# Reading a nanobody's interface with a LuxR-type helix-turn-helix domain

The target was an HTH luxR-type domain-containing protein from Anaerolineae, possibly just one domain of it.

Target sequence: MSNSKTDTKIQMKLHLTPRQRQCLHLTARGLTAKATALHLGISERMVRMHLEGARLRLTAGSTAQAIYLATKMGII

The binder was a 116-residue nanobody (VHH) directed at a mostly helical site.

Starting sequence: EVQLQASGGGLVQAGGSLRLSCAASRSISDFIVMGWYRQAPGKQRELVASIISGGITNYPDSVKGRFAISRDNAENTVYLQMNSLKPEDTAVYYCNTLDSSANRFWGQGTQVTVSS

Predicted structure:
């Protein structure tokens, strides 16, 4: 059991890494991959890799679906 | 075209503070991302602070809690407050912006030297 009581309804192993969460959150706020990369101090390729990882973890077919799911689950 | 003028560097003893300024030649309200980078001799340039138009900031662990980025739209200026300075903070500091048209702009560097 890796999380606090506030995460009880997600009791699955569906955790985004800190970078995956950051990239997905900034994308949800409307930043492009380029703007996200600049803000986080990483390459654009790295941003795209983190977004792909987030999609896989959420079983989402697109970044838009990943944002929707993550927002509904309260993890961004 | 945007010109960025970084200033405020200097020599300071460890534990001291400095405030860097980055003045822009046009309104900073059009910038999506504004940030400060530093480069020490022989090292790659690294991000030390960033702020987006919505106010979210980002700092690497090496400066978190000691550095604070802010902006003043009326003065068209982005600031970096640097507290509890350490010799390892010695570097040339550069400001950088990304505007709403995805154009990136870099300022000239300002030297910060922290003596022990």
């Amino acid at each position: 059991m890796s999380n606090s009581k506030t995460d009880t309804k997600i009791q699955m192993k569906l955790h985004l890494t800190p970078r995956q969460r950051q990239c997905l959150h900034l994308t949800a706020r409307g930043l492009t991959a380029k703007a996200t990369a600049l803000h986080l101090g990483i390459s654009e390729r790295m941003v795209r890799m983190h977004l792909e990882g987030a999609r896989l973890r959420l079983t989402a077919g697109s970044t838009a679906q990943a944002i929707y799911l993550a927002t509904k689950m309260g993890i961004i | 075209e945007v010109q960025l003028q970084a200033s405020g560097g200097g020599l300071v003893q460890a534990g001291g503070s400095l405030r860097l300024s980055c003045a822009a030649s046009r309104s900073i309200s059009d910038f999506i991302v504004m940030g400060w980078y530093r480069q020490a001799p022989g090292k790659q340039r690294e991000l030390v602070a960033s702020i987006i138009s919505g106010g979210i900031t980002n700092y690497p662990d090496s400066v978190k809690g000691r550095f604070a980025i802010s902006r003043d739209n009326a003065e068209n200026t982005v600031y970096l407050q640097m507290n509890s300075l350490k010799p390892e903070d010695t570097a040339v500091y550069y400001c950088n912006t990304l505007d709403s048209s995805a154009n990136r702009f870099w300022g000239q560097g300002t030297q910060v030297t922290v003596s022990s």

Both chains are numbered sequentially, without an antibody numbering scheme. The site centered on the target's K34, A35, L38 and H39, with R29, L31, L40 and G41 around them. All three binder CDR loops took part. In the binder's framework, Y37 hydrogen-bonded to the backbone of target L38, and L47 rested against target L40 and G41.

However plausible, the structures and binding effects described here were computed rather than measured. Each mutant was made from, and compared with, the best design so far, called the parent.

## The CDR loops around the target helix

The first mutation was L98H in CDR3, where the leucine lay against target K34, A35 and L38. For L98H, the predicted binding verdict was unfavorable. No reliable pose emerged, but a polar, rigid ring was probably a poor substitute for leucine on this largely nonpolar patch.

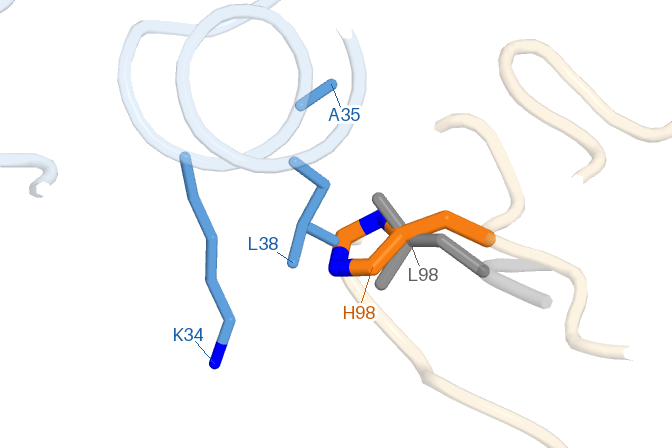
L98H, with the old side chain in gray, the new one in orange, and target K34, A35 and L38 in blue. These views use one predicted model apiece and draw its polar contacts as dashes; the description keeps to bonds found in a majority of the models.

In CDR2, I56N replaced an isoleucine that leaned on target R29. The I56N mutant was predicted to engage the target less strongly than the parent did. Its placement was uncertain. Asparagine may have given up the packing without reaching a polar partner in return.

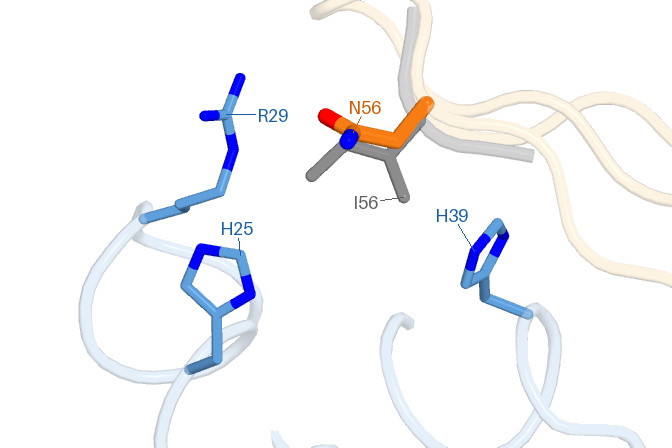
I56N overlaid on the parent's pose, near target H25, R29 and H39.

V33E changed a CDR1 valine nestled among target A35, L38 and H39. Computed affinity decreased sharply relative to the parent. The model offered no dependable contacts, though burying a carboxylate against alanine and leucine would likely be costly, since a charge must shed water to enter such a place.

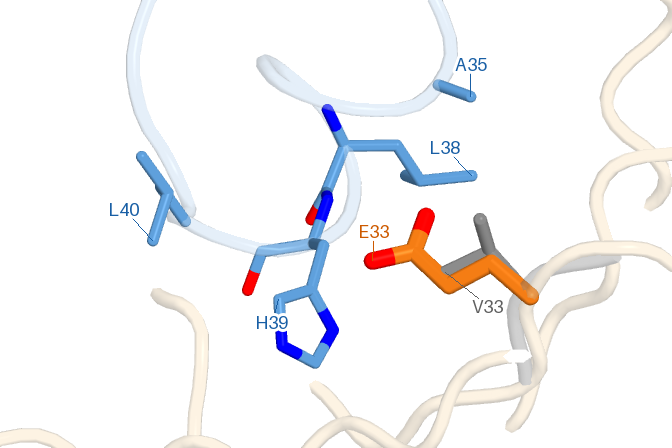
V33E on the parent's pose, with target A35, L38, H39 and L40.

Back in CDR3, R104W replaced an arginine lying along target K34 and L38. The modelled verdict on R104W was strongly unfavorable. The binder found no convincing pose, perhaps because the broad, stiff indole could not fit where a flexible chain had.

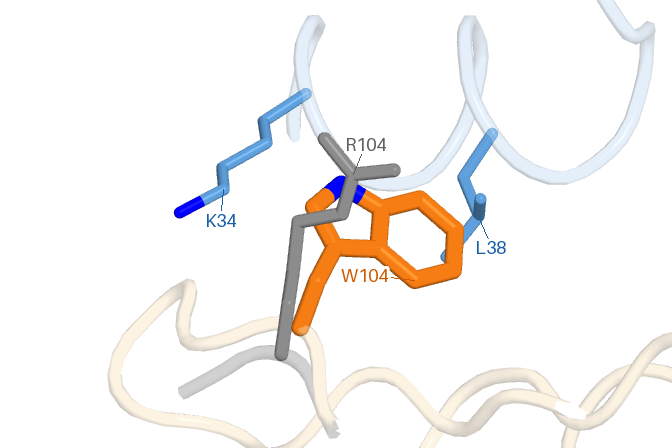
R104W on the parent's pose, beside target K34 and L38.

## The surface facing target L38 and H39

S50G/N96W changed two binder positions. S50 in CDR2 sat against target H39 and hydrogen-bonded to it, while N96 in CDR3 only grazed target L38. This mutant was expected to engage the target far less strongly than the parent did, and its pose was unresolved. The lost hydroxyl, the added bulk or both could have been responsible.

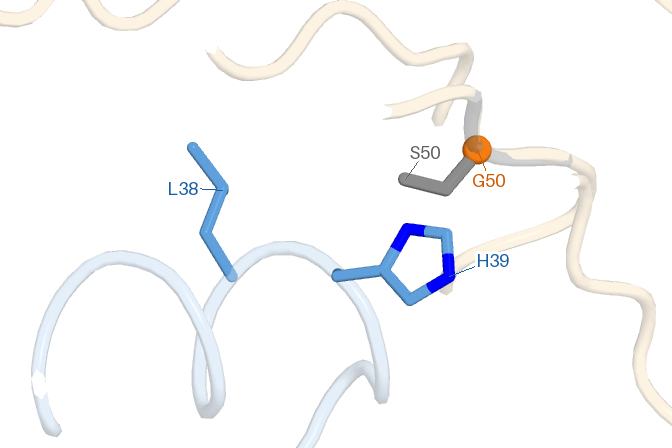
S50G from S50G/N96W on the parent's pose, with target L38 and H39.

S50R exchanged the same serine, the partner of target H39, for arginine. Predicted affinity fell far below the parent's. No trustworthy complex was obtained, but a long cationic chain plausibly overfilled a space suited to a small hydroxyl group.

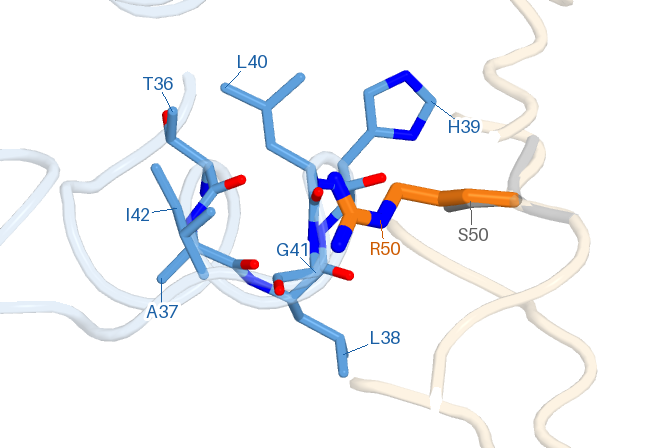
S50R on the parent's pose, with the target stretch from T36 to I42.

S50Y/I56V altered both the serine at target H39 and the isoleucine at target R29. For this pair, the computed verdict was strongly unfavorable, with no clear binding geometry. Tyrosine carries its hydroxyl much farther from the backbone than serine does, so it probably could not make the same bond. The valine may also have contributed.

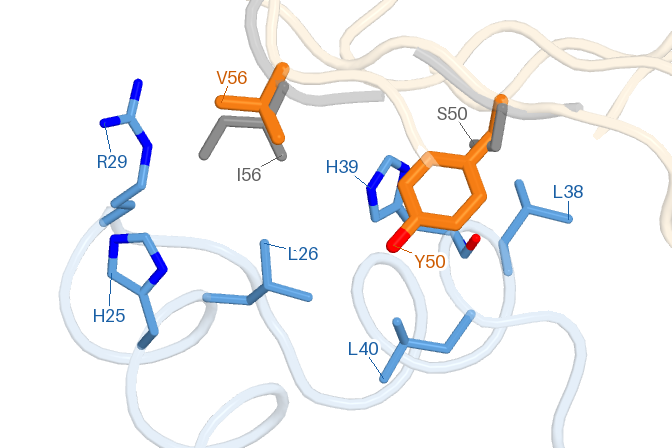
S50Y/I56V on the parent's pose, with target residues including R29, L38 and H39.

V33P put proline in place of the valine contacting target A35, L38 and H39. The mutant was predicted to bind much less strongly than the parent and could not be placed reliably. Proline is nonpolar, but it restricts the backbone and lacks an amide hydrogen. Together with V33E, this suggested that the position needed both a nonpolar side chain and an undistorted backbone.

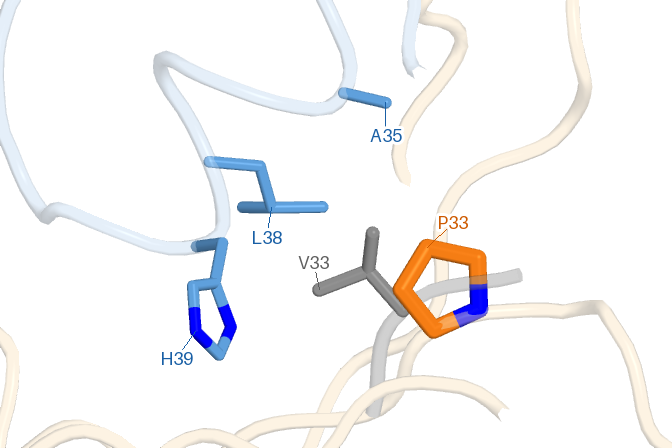
V33P on the parent's pose, facing target A35, L38 and H39.

R104Q substituted glutamine for the arginine beside target K34 and L38. Modelled affinity increased, and this mutant became the parent. Binder Q104 still lay against target L38 but no longer against K34. Removing a positive charge near that lysine may have eased repulsion. Tryptophan had removed the charge too, so glutamine's slim, flexible shape probably mattered as well.

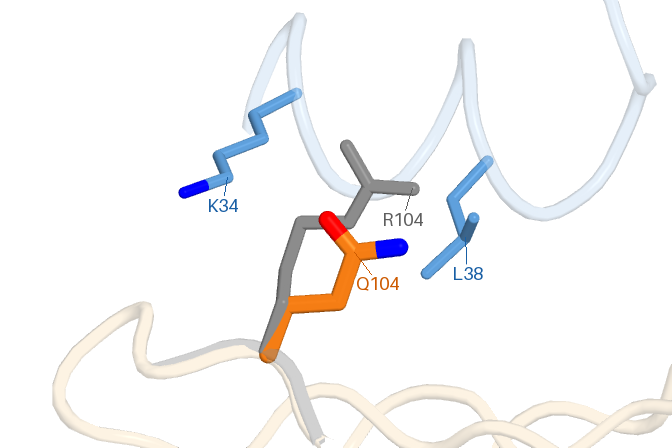
R104Q beside target K34 and L38.

## CDR2 and the neighboring loops

I51S changed a CDR2 isoleucine that made only glancing contact with target H39. The predicted verdict on I51S was strongly unfavorable, and no pose was well supported. So slight a contact did not explain the loss. This residue commonly points into a nanobody's core, so serine may have loosened the support beneath CDR2.

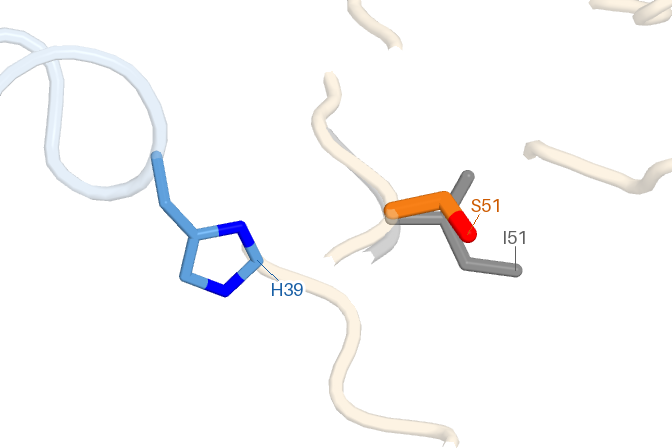
I51S on the parent's pose, near target H39.

Next door, I52H replaced an isoleucine resting on target L31 and H39. The I52H mutant was computed to engage the target less strongly than the parent did. Histidine kept both contacts, and binder S50 even gained a hydrogen bond to the backbone of target H39. The contacts alone did not account for the decline, although an aliphatic side chain may have suited target L31 better.

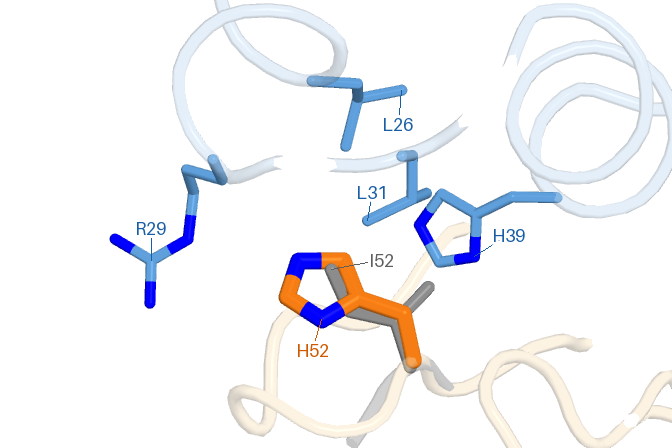
I52H among target L26, R29, L31 and H39.

I56V, now on its own, trimmed one carbon from the isoleucine touching target R29. Predicted affinity decreased relative to the parent. The binder adopted a different pose, in which V56 merely brushed target Q65. Like asparagine, valine may have been too short to engage target R29 well, but the rearrangement made any local explanation tentative.

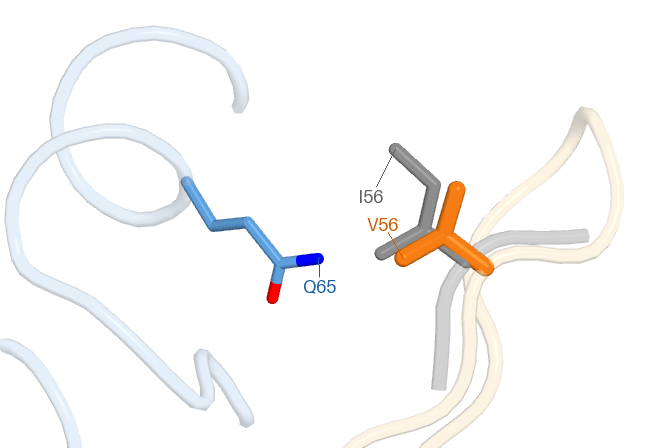
I56V near target Q65, with the parent binder superimposed on the mutant.

N58M/A102W altered two hydrogen-bonding positions. In CDR2, N58 contacted target H39 and bonded to its backbone, while in CDR3 the backbone of A102 bonded to target K34. The modelled verdict was strongly unfavorable, and the binder's position was left undefined. Methionine could not supply asparagine's bond, and tryptophan may have crowded CDR3, but neither mutation was tested alone.

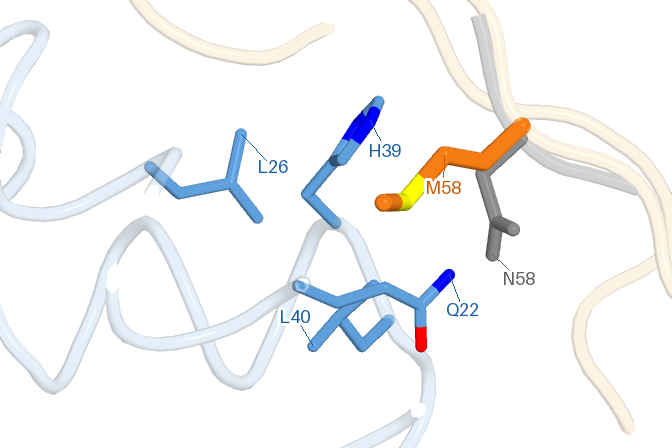
N58M from N58M/A102W on the parent's pose, with target Q22, L26, H39 and L40.

I52F/N58Y put aromatic rings in place of the isoleucine on target L31 and H39 and the asparagine bonded to the H39 backbone. This mutant was expected to bind less strongly than the parent. It settled differently, with F52 against target A60, Q65 and L69, and Y58 against target G61. One or both rings may have been too large for the original arrangement.

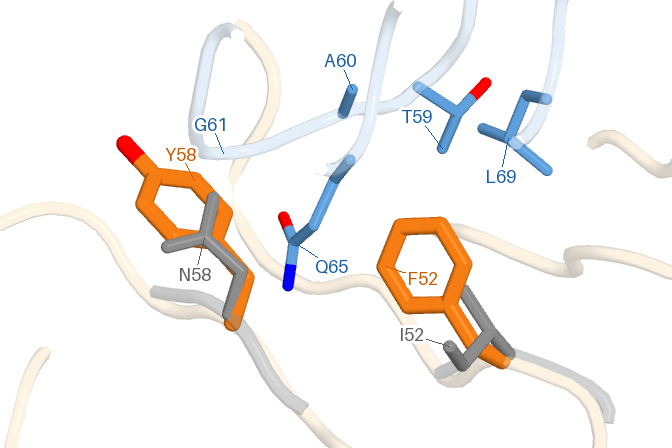
I52F/N58Y near target A60, G61, Q65 and L69, with the parent binder superimposed on the mutant.

## The rim and center of the site

I32V shortened a CDR1 isoleucine that just reached target A35. Computed affinity increased, and the mutation joined R104Q in the parent. Binder V32 lightly touched target L31 as well as A35. Such faint contacts hardly explained the gain, though the smaller residue may have let the loop settle more comfortably.

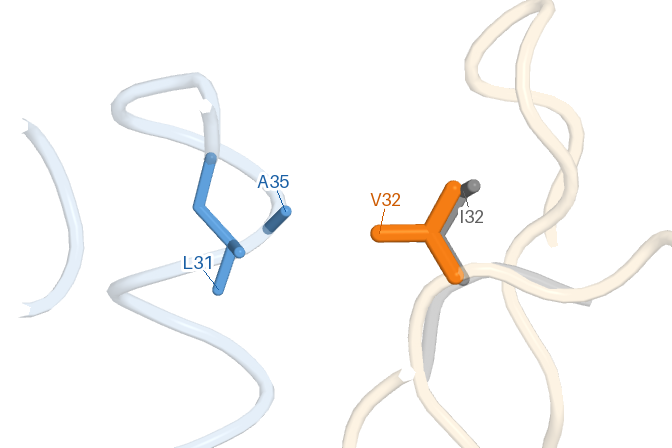
I32V beside target L31 and A35.

I56E/N58E introduced two glutamates, replacing the isoleucine on target R29 and the asparagine bonded to the backbone of target H39. For this pair, the predicted verdict was favorable, and both mutations were carried forward. Binder E56 formed a salt bridge with target R29 and a hydrogen bond to H25. Binder E58 lost the backbone bond but formed a salt bridge with target R19, hydrogen-bonded to Q22, and lay against H39 and L40.

Glutamate apparently had the reach and charge to suit this arginine-bearing edge, a combination the other replacements at these positions lacked. Because the mutations arrived together, neither could be credited separately.

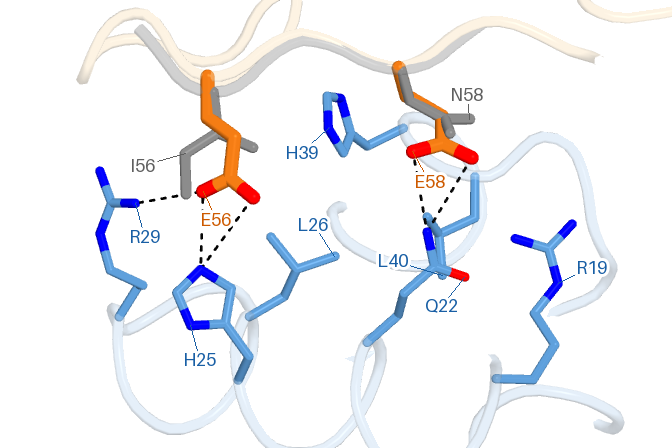
I56E/N58E with target residues including R19, Q22, H25, R29 and H39.

S50G, this time alone, removed the side chain that touched and hydrogen-bonded to target H39. The mutant was predicted to engage the target far less strongly than the parent did, and it yielded no credible pose. Glycine could not crowd anything, so the lost bond or a looser backbone was the likelier cause. Alongside the arginine and tyrosine mutants, this pointed to a need for a small, hydrogen-bonding side chain.

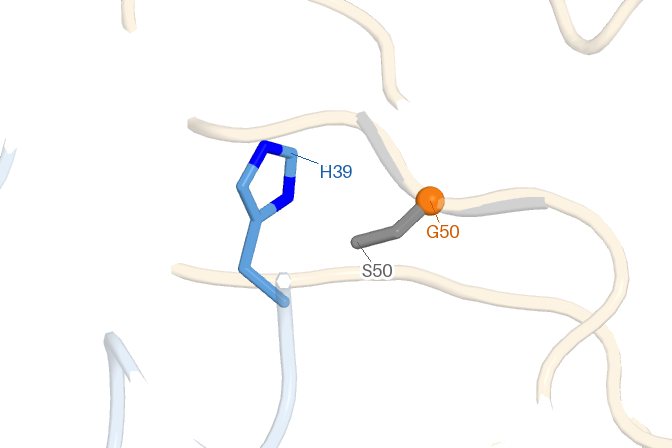
S50G on the parent's pose, facing target H39.

L98N replaced the leucine on target K34, A35 and L38 with a polar residue of similar size. Modelled affinity dropped steeply relative to the parent, and the new contacts could not be established. Since histidine had also fared worse here, leucine's nonpolar surface was probably what mattered.

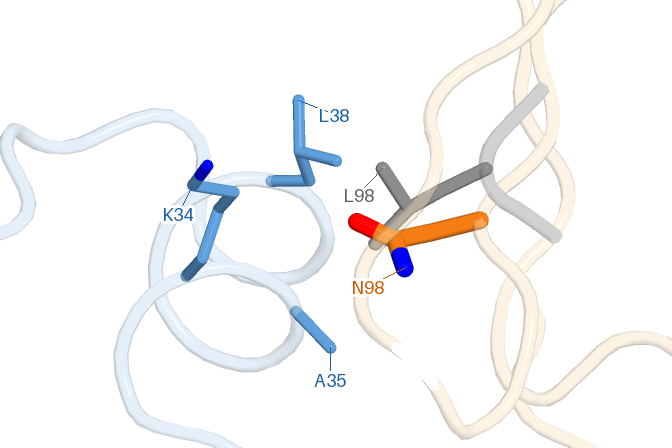
L98N with target K34, A35 and L38.

A102D added a carboxylate to the alanine whose backbone hydrogen-bonded to target K34. The computed verdict on A102D was favorable, and it was kept. Binder D102 retained the backbone bond, gained a hydrogen bond to target T32, and fitted against both T32 and K34. The short acid seemed to add contacts without disturbing the existing one, and its charge may have complemented the nearby lysine.

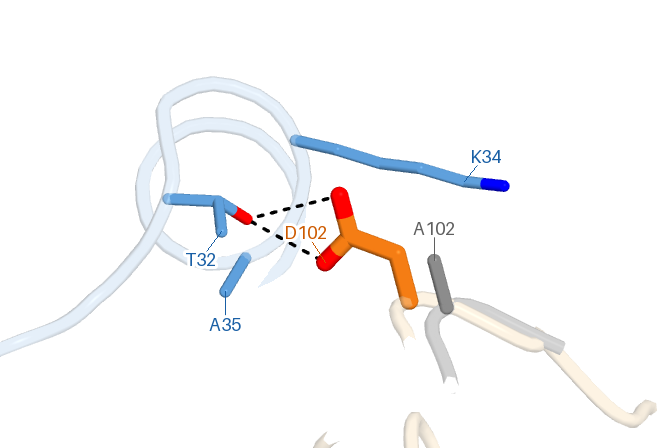
A102D beside target T32, K34 and A35.

## The interface as a whole

The best design overall carried I32V/I56E/N58E/A102D/R104Q. It was predicted to bind far better than the starting nanobody, and its interface was modelled with confidence.

Final sequence: EVQLQASGGGLVQAGGSLRLSCAASRSISDFVVMGWYRQAPGKQRELVASIISGGETEYPDSVKGRFAISRDNAENTVYLQMNSLKPEDTAVYYCNTLDSSDNQFWGQGTQVTVSS

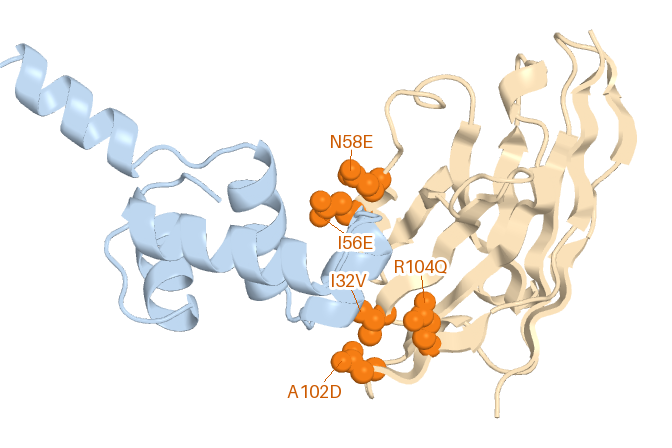
The whole final complex, with the target in pale blue, the binder in pale orange, and side chains that differ from the start as orange spheres.

At the center of the site, the predictions favored a close, mostly nonpolar fit. The binder's aliphatic V33, I52 and L98 covered target L31, A35, L38 and H39, while the small S50 hydrogen-bonded to H39. Binder I51 appeared to matter as structural support, and valine was preferred to isoleucine at 32, where it ended up resting on target L31. Framework Y37 and L47 held their contacts in the final complex but were never varied.

Around the rim, the predictions favored complementing the target's positive charges: glutamates at binder 56 and 58, as a pair, for target R29 and R19, aspartate at 102 for target T32 and K34, and neutral glutamine at 104 against target L38. They disfavored charge or proline at binder 33, polar replacements at 51, 52 or 98, shorter side chains at 56, and removing or enlarging the side chain at 50. Every mutant that introduced an aromatic ring, alone or with another mutation, was also predicted to bind less well.